# Side-chain substitutions in a minibinder for a Mucilaginibacter protein

A tryptophan on a strand stands out at the binding site of this target, a transglutaminase superfamily protein from Mucilaginibacter. The binder is a 67-residue miniprotein. No binding measurements enter this account: every structure and outcome is a prediction.

Target sequence: MEELLVFIIKVRKAFEQDDVKGSYVGFHDFPRGSCMDASILLGVLLEERLFGNYQLISAWNDLESHSHAWLENETHIIDVTADQFVTWPVQSLILEKTALPQHYAKFDILWREPVFQHRAVPDLGYYTALNLVKNAVFFNQF

Starting binder: MLEELRELLERHSEVAFKGFEAAKDRPDYEITLYELAPGYYAIRIRRKDGSPSPDLPSHFDRFRVER

Predicted complex (target, then binder):
Amino acid sequence: MEELLVFIIKVRKAFEQDDVKGSYVGFHDFPRGSCMDASILLGVLLEERLFGNYQLISAWNDLESHSHAWLENETHIIDVTADQFVTWPVQSLILEKTALPQHYAKFDILWREPVFQHRAVPDLGYYTALNLVKNAVFFNQF
Amino acid sequence: MLEELRELLERHSEVAFKGFEAAKDRPDYEITLYELAPGYYAIRIRRKDGSPSPDLPSHFDRFRVER
Repeated sequence: MEELLVFIIKVRKAFEQDDVKGSYVGFHDFPRGSCMDASILLGVLLEERLFGNYQLISAWNDLESHSHAWLENETHIIDVTADQFVTWPVQSLILEKTALPQHYAKFDILWREPVFQHRAVPDLGYYTALNLVKNAVFFNQF
Repeated sequence: MLEELRELLERHSEVAFKGFEAAKDRPDYEITLYELAPGYYAIRIRRKDGSPSPDLPSHFDRFRVER
């Protein structure tokens, strides 16, 4: 768990860099409007590093007319874009499913699919961003 | 024009359609369609000034048009 959180924080910091944000239109406003593709990219890296296989969650809050996406496994969720929501309190990037904040209860889950099914993104800029994130996380580990 | 986009989204992505419907009448929002590859699109819905909004967040979704 501690190694997982350290890895996720490194990936989150890479998404905040201008080179990553400038590489792919989906990351331009990170963390805003990036929940799906950031989760996919992170999930691919988590599987490559053998942290486990995650489900990609797509959800809709009908009352507030907004979508959200995150990663989920048997015990926890990973949400690297939760701070895009100005009304949400600050929260950890990893949350135990047995103690989720109430703002997750407002979402209806539209679908839940393995991250692997979403790994092929037909955009060169996405793969440029993926490589920049990998370089930042793996080479800058020291 | 918006009706053609609405019909495209309704056929191909529930999330993109819901986001479009929430934003289409908001003059402070922009809706941009990108063709990432032949027959593969992304839609971006965001505030024109780039600021966050508590009542209608940004949306970005990708979908394939059948062919």

Each design modifies the template, the best binder up to that point. Residues belong to the binder unless marked as the target's.

## Design 1

Summary for glycine in place of Tyr34, glutamate in place of Arg46 and methionine in place of Pro57: a predicted setback. In the template, Tyr34 rests against target Val25, Arg46 pairs with target Asp29, and Pro57 meets target His66 and Phe85. The variant cannot be placed reliably. Lost packing and charge repulsion are plausible but inseparable causes, and the starting binder remains the template.

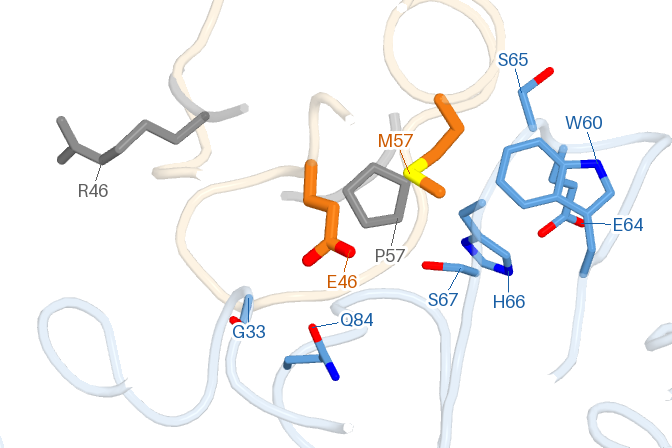
Methionine in place of Pro57 and glutamate in place of Arg46, overlaid on the template's pose, with old side chains gray, new ones orange and target residues, including Trp60 and His66, blue. These views use one predicted model apiece and draw its polar contacts as dashes; the text follows the consensus of the predictions, so the two can differ.

## Design 2

Swap in glycine in place of Ala37 and aspartate in place of Ser58, and predicted binding ends up stronger. Position 37 still only grazes target Pro122. Asp58 keeps serine's contact with target Arg32 and adds a salt bridge to it, despite the nearby negative charge of target Asp29. Elsewhere, Arg44 gains a salt bridge to that aspartate, while Arg62 loses its hydrogen bond to target Tyr24. Neither substitution can take sole credit, and both are kept.

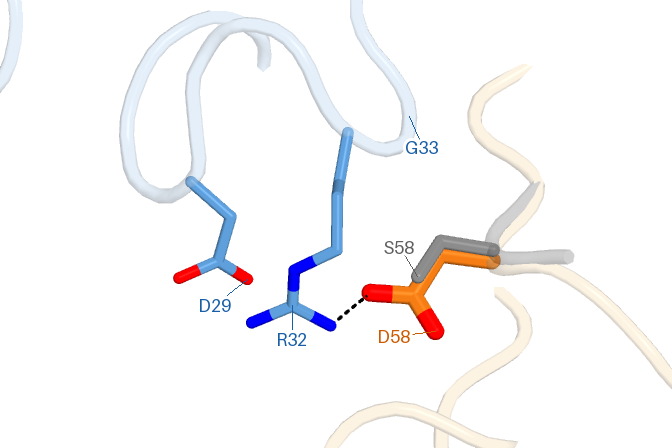
Aspartate in place of Ser58, with target Asp29, Arg32 and Gly33.

## Design 3

In the presence of phenylalanine in place of Gly37, modelled binding appears diminished. The ring lies against target Pro122, which glycine hardly reaches, so the local contacts do not explain the decline. The position may need a small residue, and glycine stays.

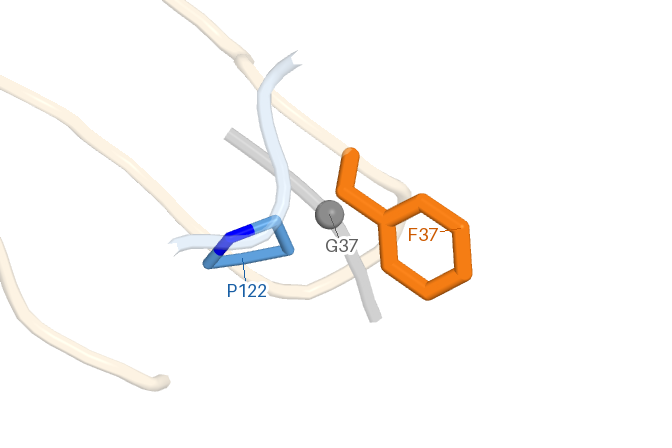
Phenylalanine in place of Gly37, with target Pro122.

## Design 4

Summary for isoleucine in place of both Val15 and Gly19, and lysine in place of Arg44: a predicted improvement. Position 15 keeps target Leu110 and trades target Ser67 for Trp60, while Ile19 settles against the same tryptophan, which glycine only brushes. Lys44 preserves the salt bridge to target Asp29 and shifts its hydrogen bond from target His28 to the backbone of target Val25. Better hydrophobic cover of the tryptophan may contribute, though no substitution is isolated. All three enter the template.

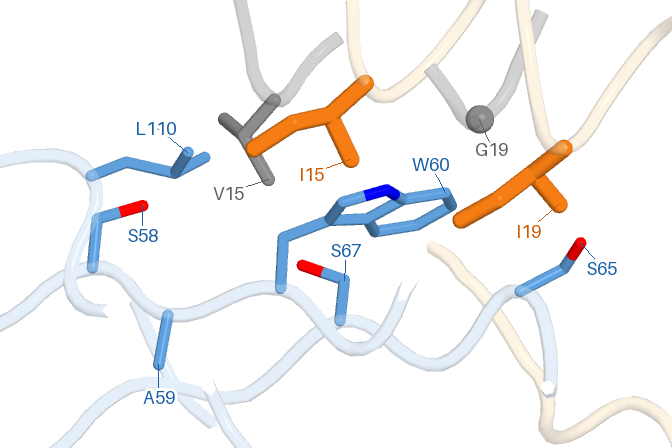
Isoleucine in place of Val15 and Gly19, with target residues including Trp60, Ser67 and Leu110.

## Design 5

Swap in glutamate in place of Tyr40 and proline in place of Asp58, and predicted binding ends up far weaker. No dependable binding geometry emerges. The substitutions remove the ring lying on target Pro122 and the charge paired with target Arg32, and proline may also distort the loop. Neither is kept.

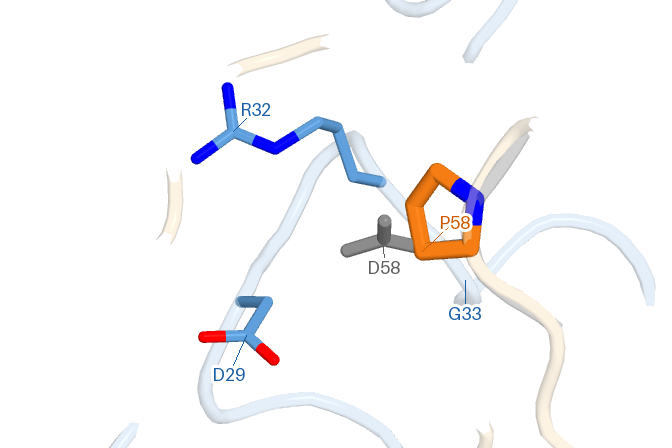
Proline in place of Asp58, with target Asp29, Arg32 and Gly33.

## Design 6

With lysine in place of both Tyr41 and Pro54, computed binding appears enhanced. Position 41 has no lasting target contact before or after, and Lys54 leans on target Val86 as proline does. Elsewhere, Gly37 gains a backbone hydrogen bond with target Pro122, which Arg62 now also touches. The benefit may therefore be indirect. Both lysines are carried forward.

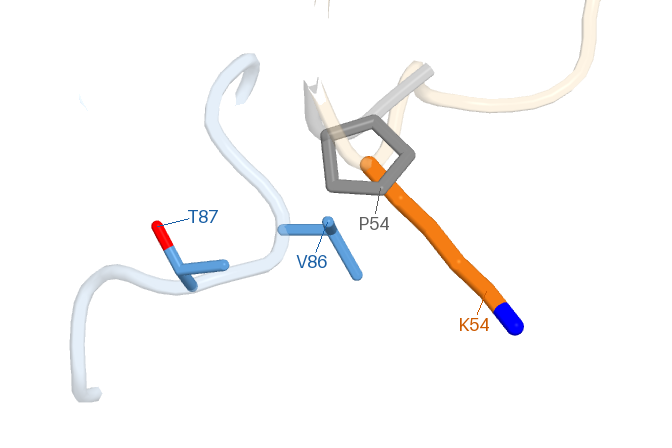
Lysine in place of Pro54, with target Val86 and Thr87.

## Design 7

Summary for serine in place of Gly37 and asparagine in place of Asp58: a roughly neutral change in predicted binding. Serine maintains a hydrogen bond to the backbone of target Pro122. Asparagine stays against target Arg32, giving up the salt bridge but also the like-charge encounter with target Asp29, effects that may cancel. The template is unchanged.

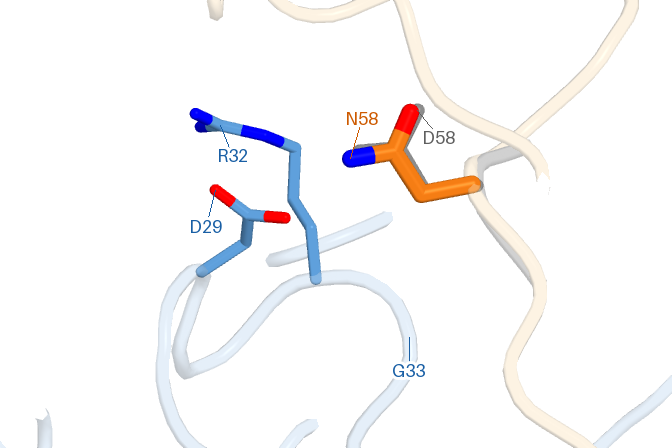
Asparagine in place of Asp58, with target Asp29, Arg32 and Gly33.

## Design 8

Swap in phenylalanine in place of both Lys18 and Pro57, and the result is expected to be a weaker binder. Phe18 still touches target Trp60 but cannot reproduce lysine's salt bridge to target Asp62. Phe57 adds target Glu64 to proline's contacts, while Asp55 loses its backbone hydrogen bond to target His66. The polar losses may outweigh the extra packing, and the template stands.

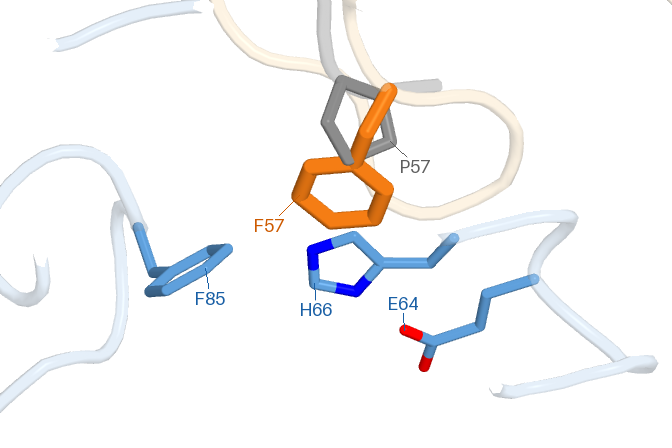
Phenylalanine in place of Pro57, with target Glu64, His66 and Phe85.

## Design 9

With threonine in place of Ile15, isoleucine in place of Lys18 and lysine in place of Arg62, modelled binding appears greatly diminished. The variant's placement is uncertain. Threonine offers less hydrophobic surface to target Trp60 and Leu110, isoleucine cannot pair with target Asp62, and lysine may fail to span target Tyr24 and Asp37 as arginine does. All three are discarded.

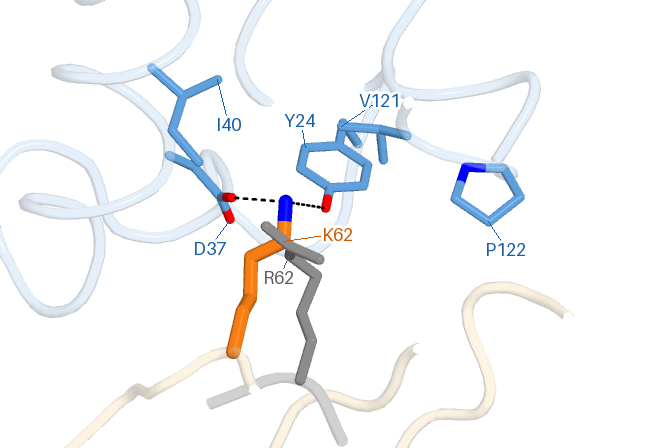
Lysine in place of Arg62, with target residues including Tyr24, Asp37 and Pro122.

## Design 10

Summary for serine in place of Ile15 and asparagine in place of Asp55: a large predicted setback. Small, polar Ser15 scarcely reaches target Trp60 and Leu110, both of which isoleucine contacts. Asn55 loses the backbone hydrogen bond to target His66 and only skims target Glu64. Lys18 also loses its salt bridge, suggesting that both helix and loop loosen. The template is retained.

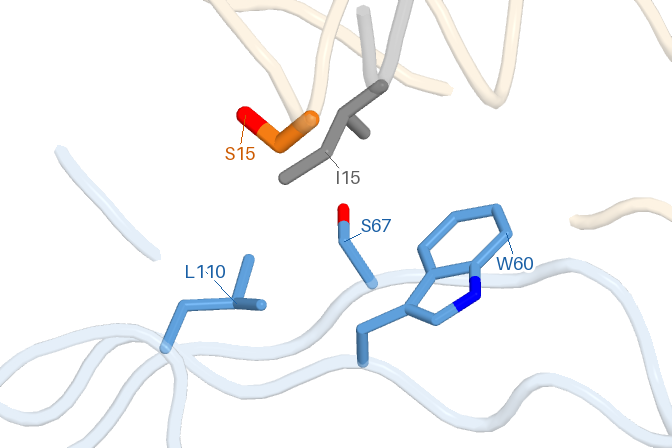
Serine in place of Ile15, with target Trp60, Ser67 and Leu110.

## Design 11

Swap in methionine in place of Tyr40, arginine in place of Lys44 and glutamine in place of Arg62, and predicted binding ends up much weaker. The complex has no well-defined arrangement. Since earlier templates accommodate Arg44, the likelier causes are removal of the ring on target Pro122 or of the charge facing target Asp37. None is adopted.

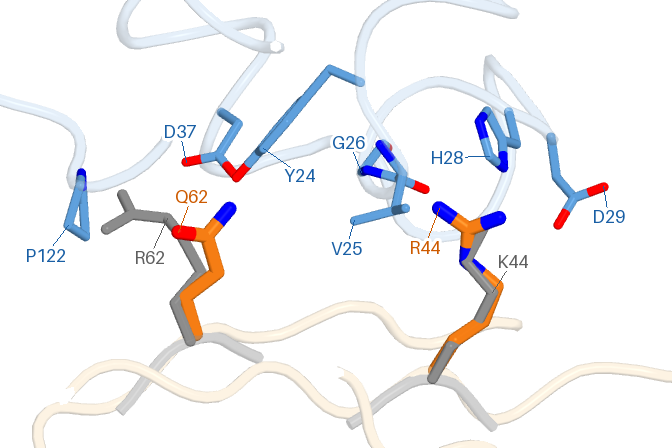
Glutamine in place of Arg62 and arginine in place of Lys44, overlaid on the template's pose, with target residues including Tyr24, Asp29 and Asp37.

## Design 12

With arginine in place of Lys18, histidine in place of Tyr40 and asparagine in place of Phe60, computed binding appears sharply diminished. The variant cannot be positioned with confidence. In the template, Phe60 covers target Tyr24, Val25 and Gly26, a surface that a small amide probably fits poorly, although the changes facing target Trp60 and Pro122 may also matter. The template stays.

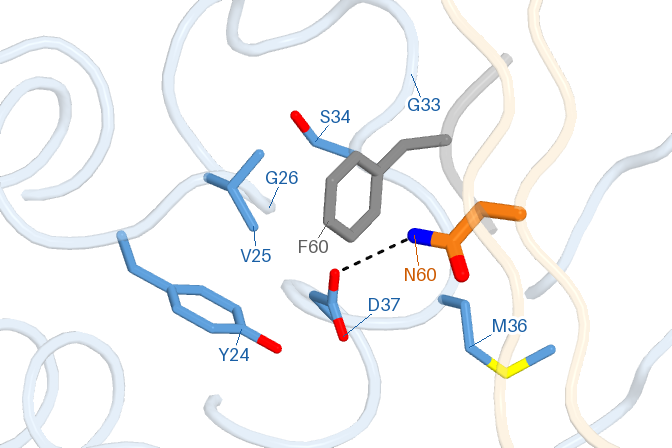
Asparagine in place of Phe60, with target residues including Tyr24, Val25 and Gly26.

## Design 13

Summary for valine in place of Ile43: a predicted improvement. Neither side chain at this strand position makes sustained contact with the target, so the contacts offer no explanation. The smaller residue might adjust the binder's own packing. Val43 joins the template.

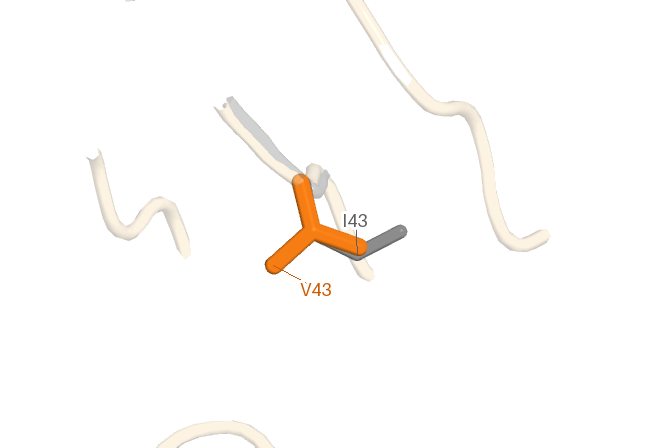
Valine in place of Ile43, with no target residue near enough to be drawn.

## Design 14

Swap in glycine in place of Pro57 and leucine in place of Arg62, and modelled binding ends up far weaker. Gly57 exchanges packing against target His66 and Phe85 for a backbone hydrogen bond with target Ser65, and nearby Lys54 and Asp55 lose contacts. Leu62 touches target Tyr24 and Pro122 but forfeits the salt bridge to target Asp37. A looser loop and the missing charge could both contribute, and neither substitution is kept.

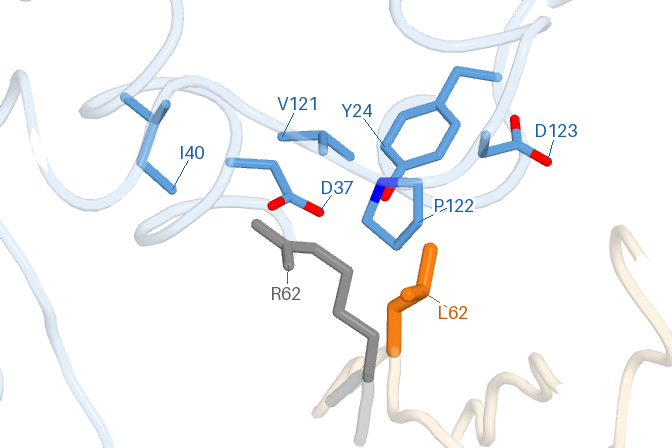
Leucine in place of Arg62, with target residues including Tyr24, Asp37 and Pro122.

## Design 15

With glutamine in place of both Leu36 and Phe60, and histidine in place of Ser51, predicted binding appears greatly reduced. No trustworthy placement results. In the template, Leu36 touches target Asp123 and Ser51 has no persistent target partner. Losing the Phe60 ring is again a plausible cause, but again it is not isolated. The template is unchanged.

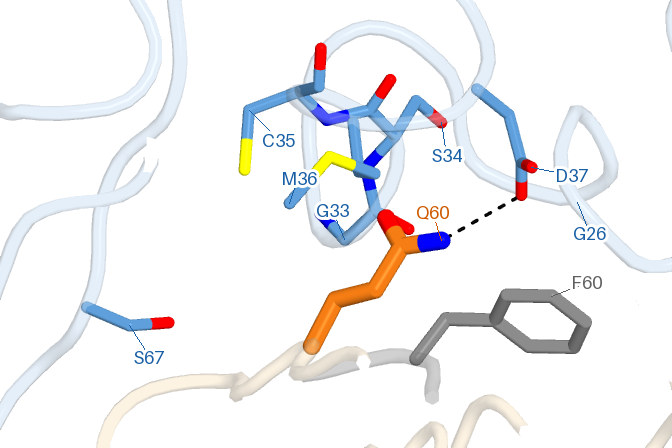
Glutamine in place of Phe60, with target residues including Gly26, Gly33 and Asp37.

## Design 16

Summary for alanine in place of Tyr34 and arginine in place of Lys44: a large predicted setback. The binding geometry is unresolved. Both original residues lie against target Val25, and Lys44 also hydrogen-bonds to its backbone, so the pair of substitutions may leave that valine poorly covered. Both are discarded.

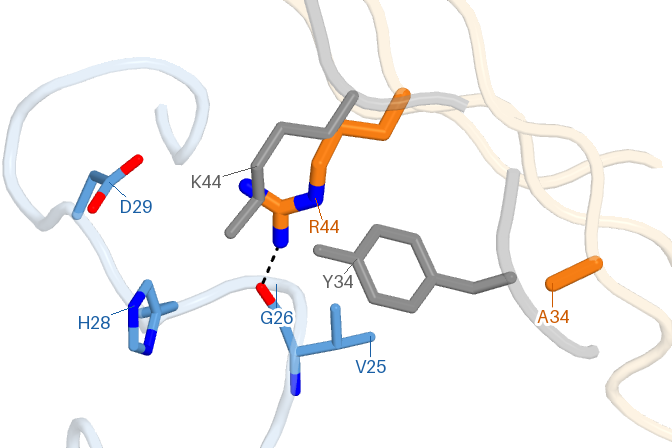
Arginine in place of Lys44 and alanine in place of Tyr34, with target Val25, Gly26, His28 and Asp29.

## What the target favors

Design 13 is the best overall, with a confidently modelled interface and far better predicted binding than the starting binder. It carries Ile15, Ile19, Gly37, Lys41, Val43, Lys44, Lys54 and Asp58.

Final binder: MLEELRELLERHSEIAFKIFEAAKDRPDYEITLYELGPGYKAVKIRRKDGSPSKDLPDHFDRFRVER

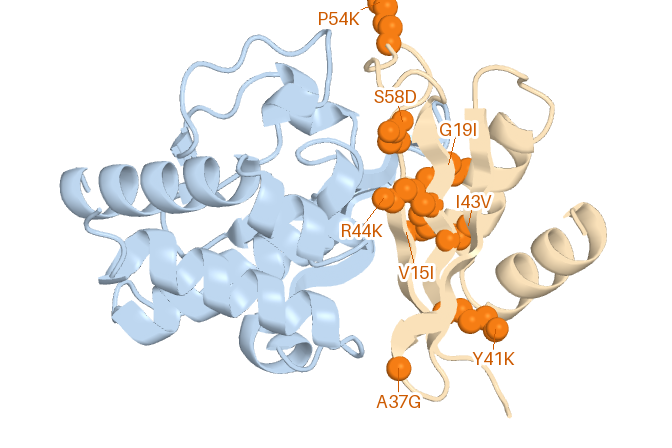
The final complex, with the target pale blue, the binder pale orange and side chains that differ from the start as orange spheres.

The predictions favor branched hydrophobic residues at positions 15 and 19 against target Trp60. They also favor aromatic rings on the strands: Tyr34 and Phe60 around target Val25, and Tyr40 on target Pro122. Positive side chains meet the target's aspartates, with Lys18 facing target Asp62, Lys44 and Arg46 facing target Asp29, and Arg62 facing target Asp37. Position 37 suits a small residue, position 57 a proline against target His66 and Phe85, and position 58 aspartate or asparagine beside target Arg32.

The predictions disfavor bulk at position 37, polar residues at 15 or 60, proline at 58, and replacement of Tyr34, Tyr40, Pro57 or Arg62. Most of these preferences are inferred from combined substitutions; only the cost of Phe37 and the benefit of Val43 are computed in isolation.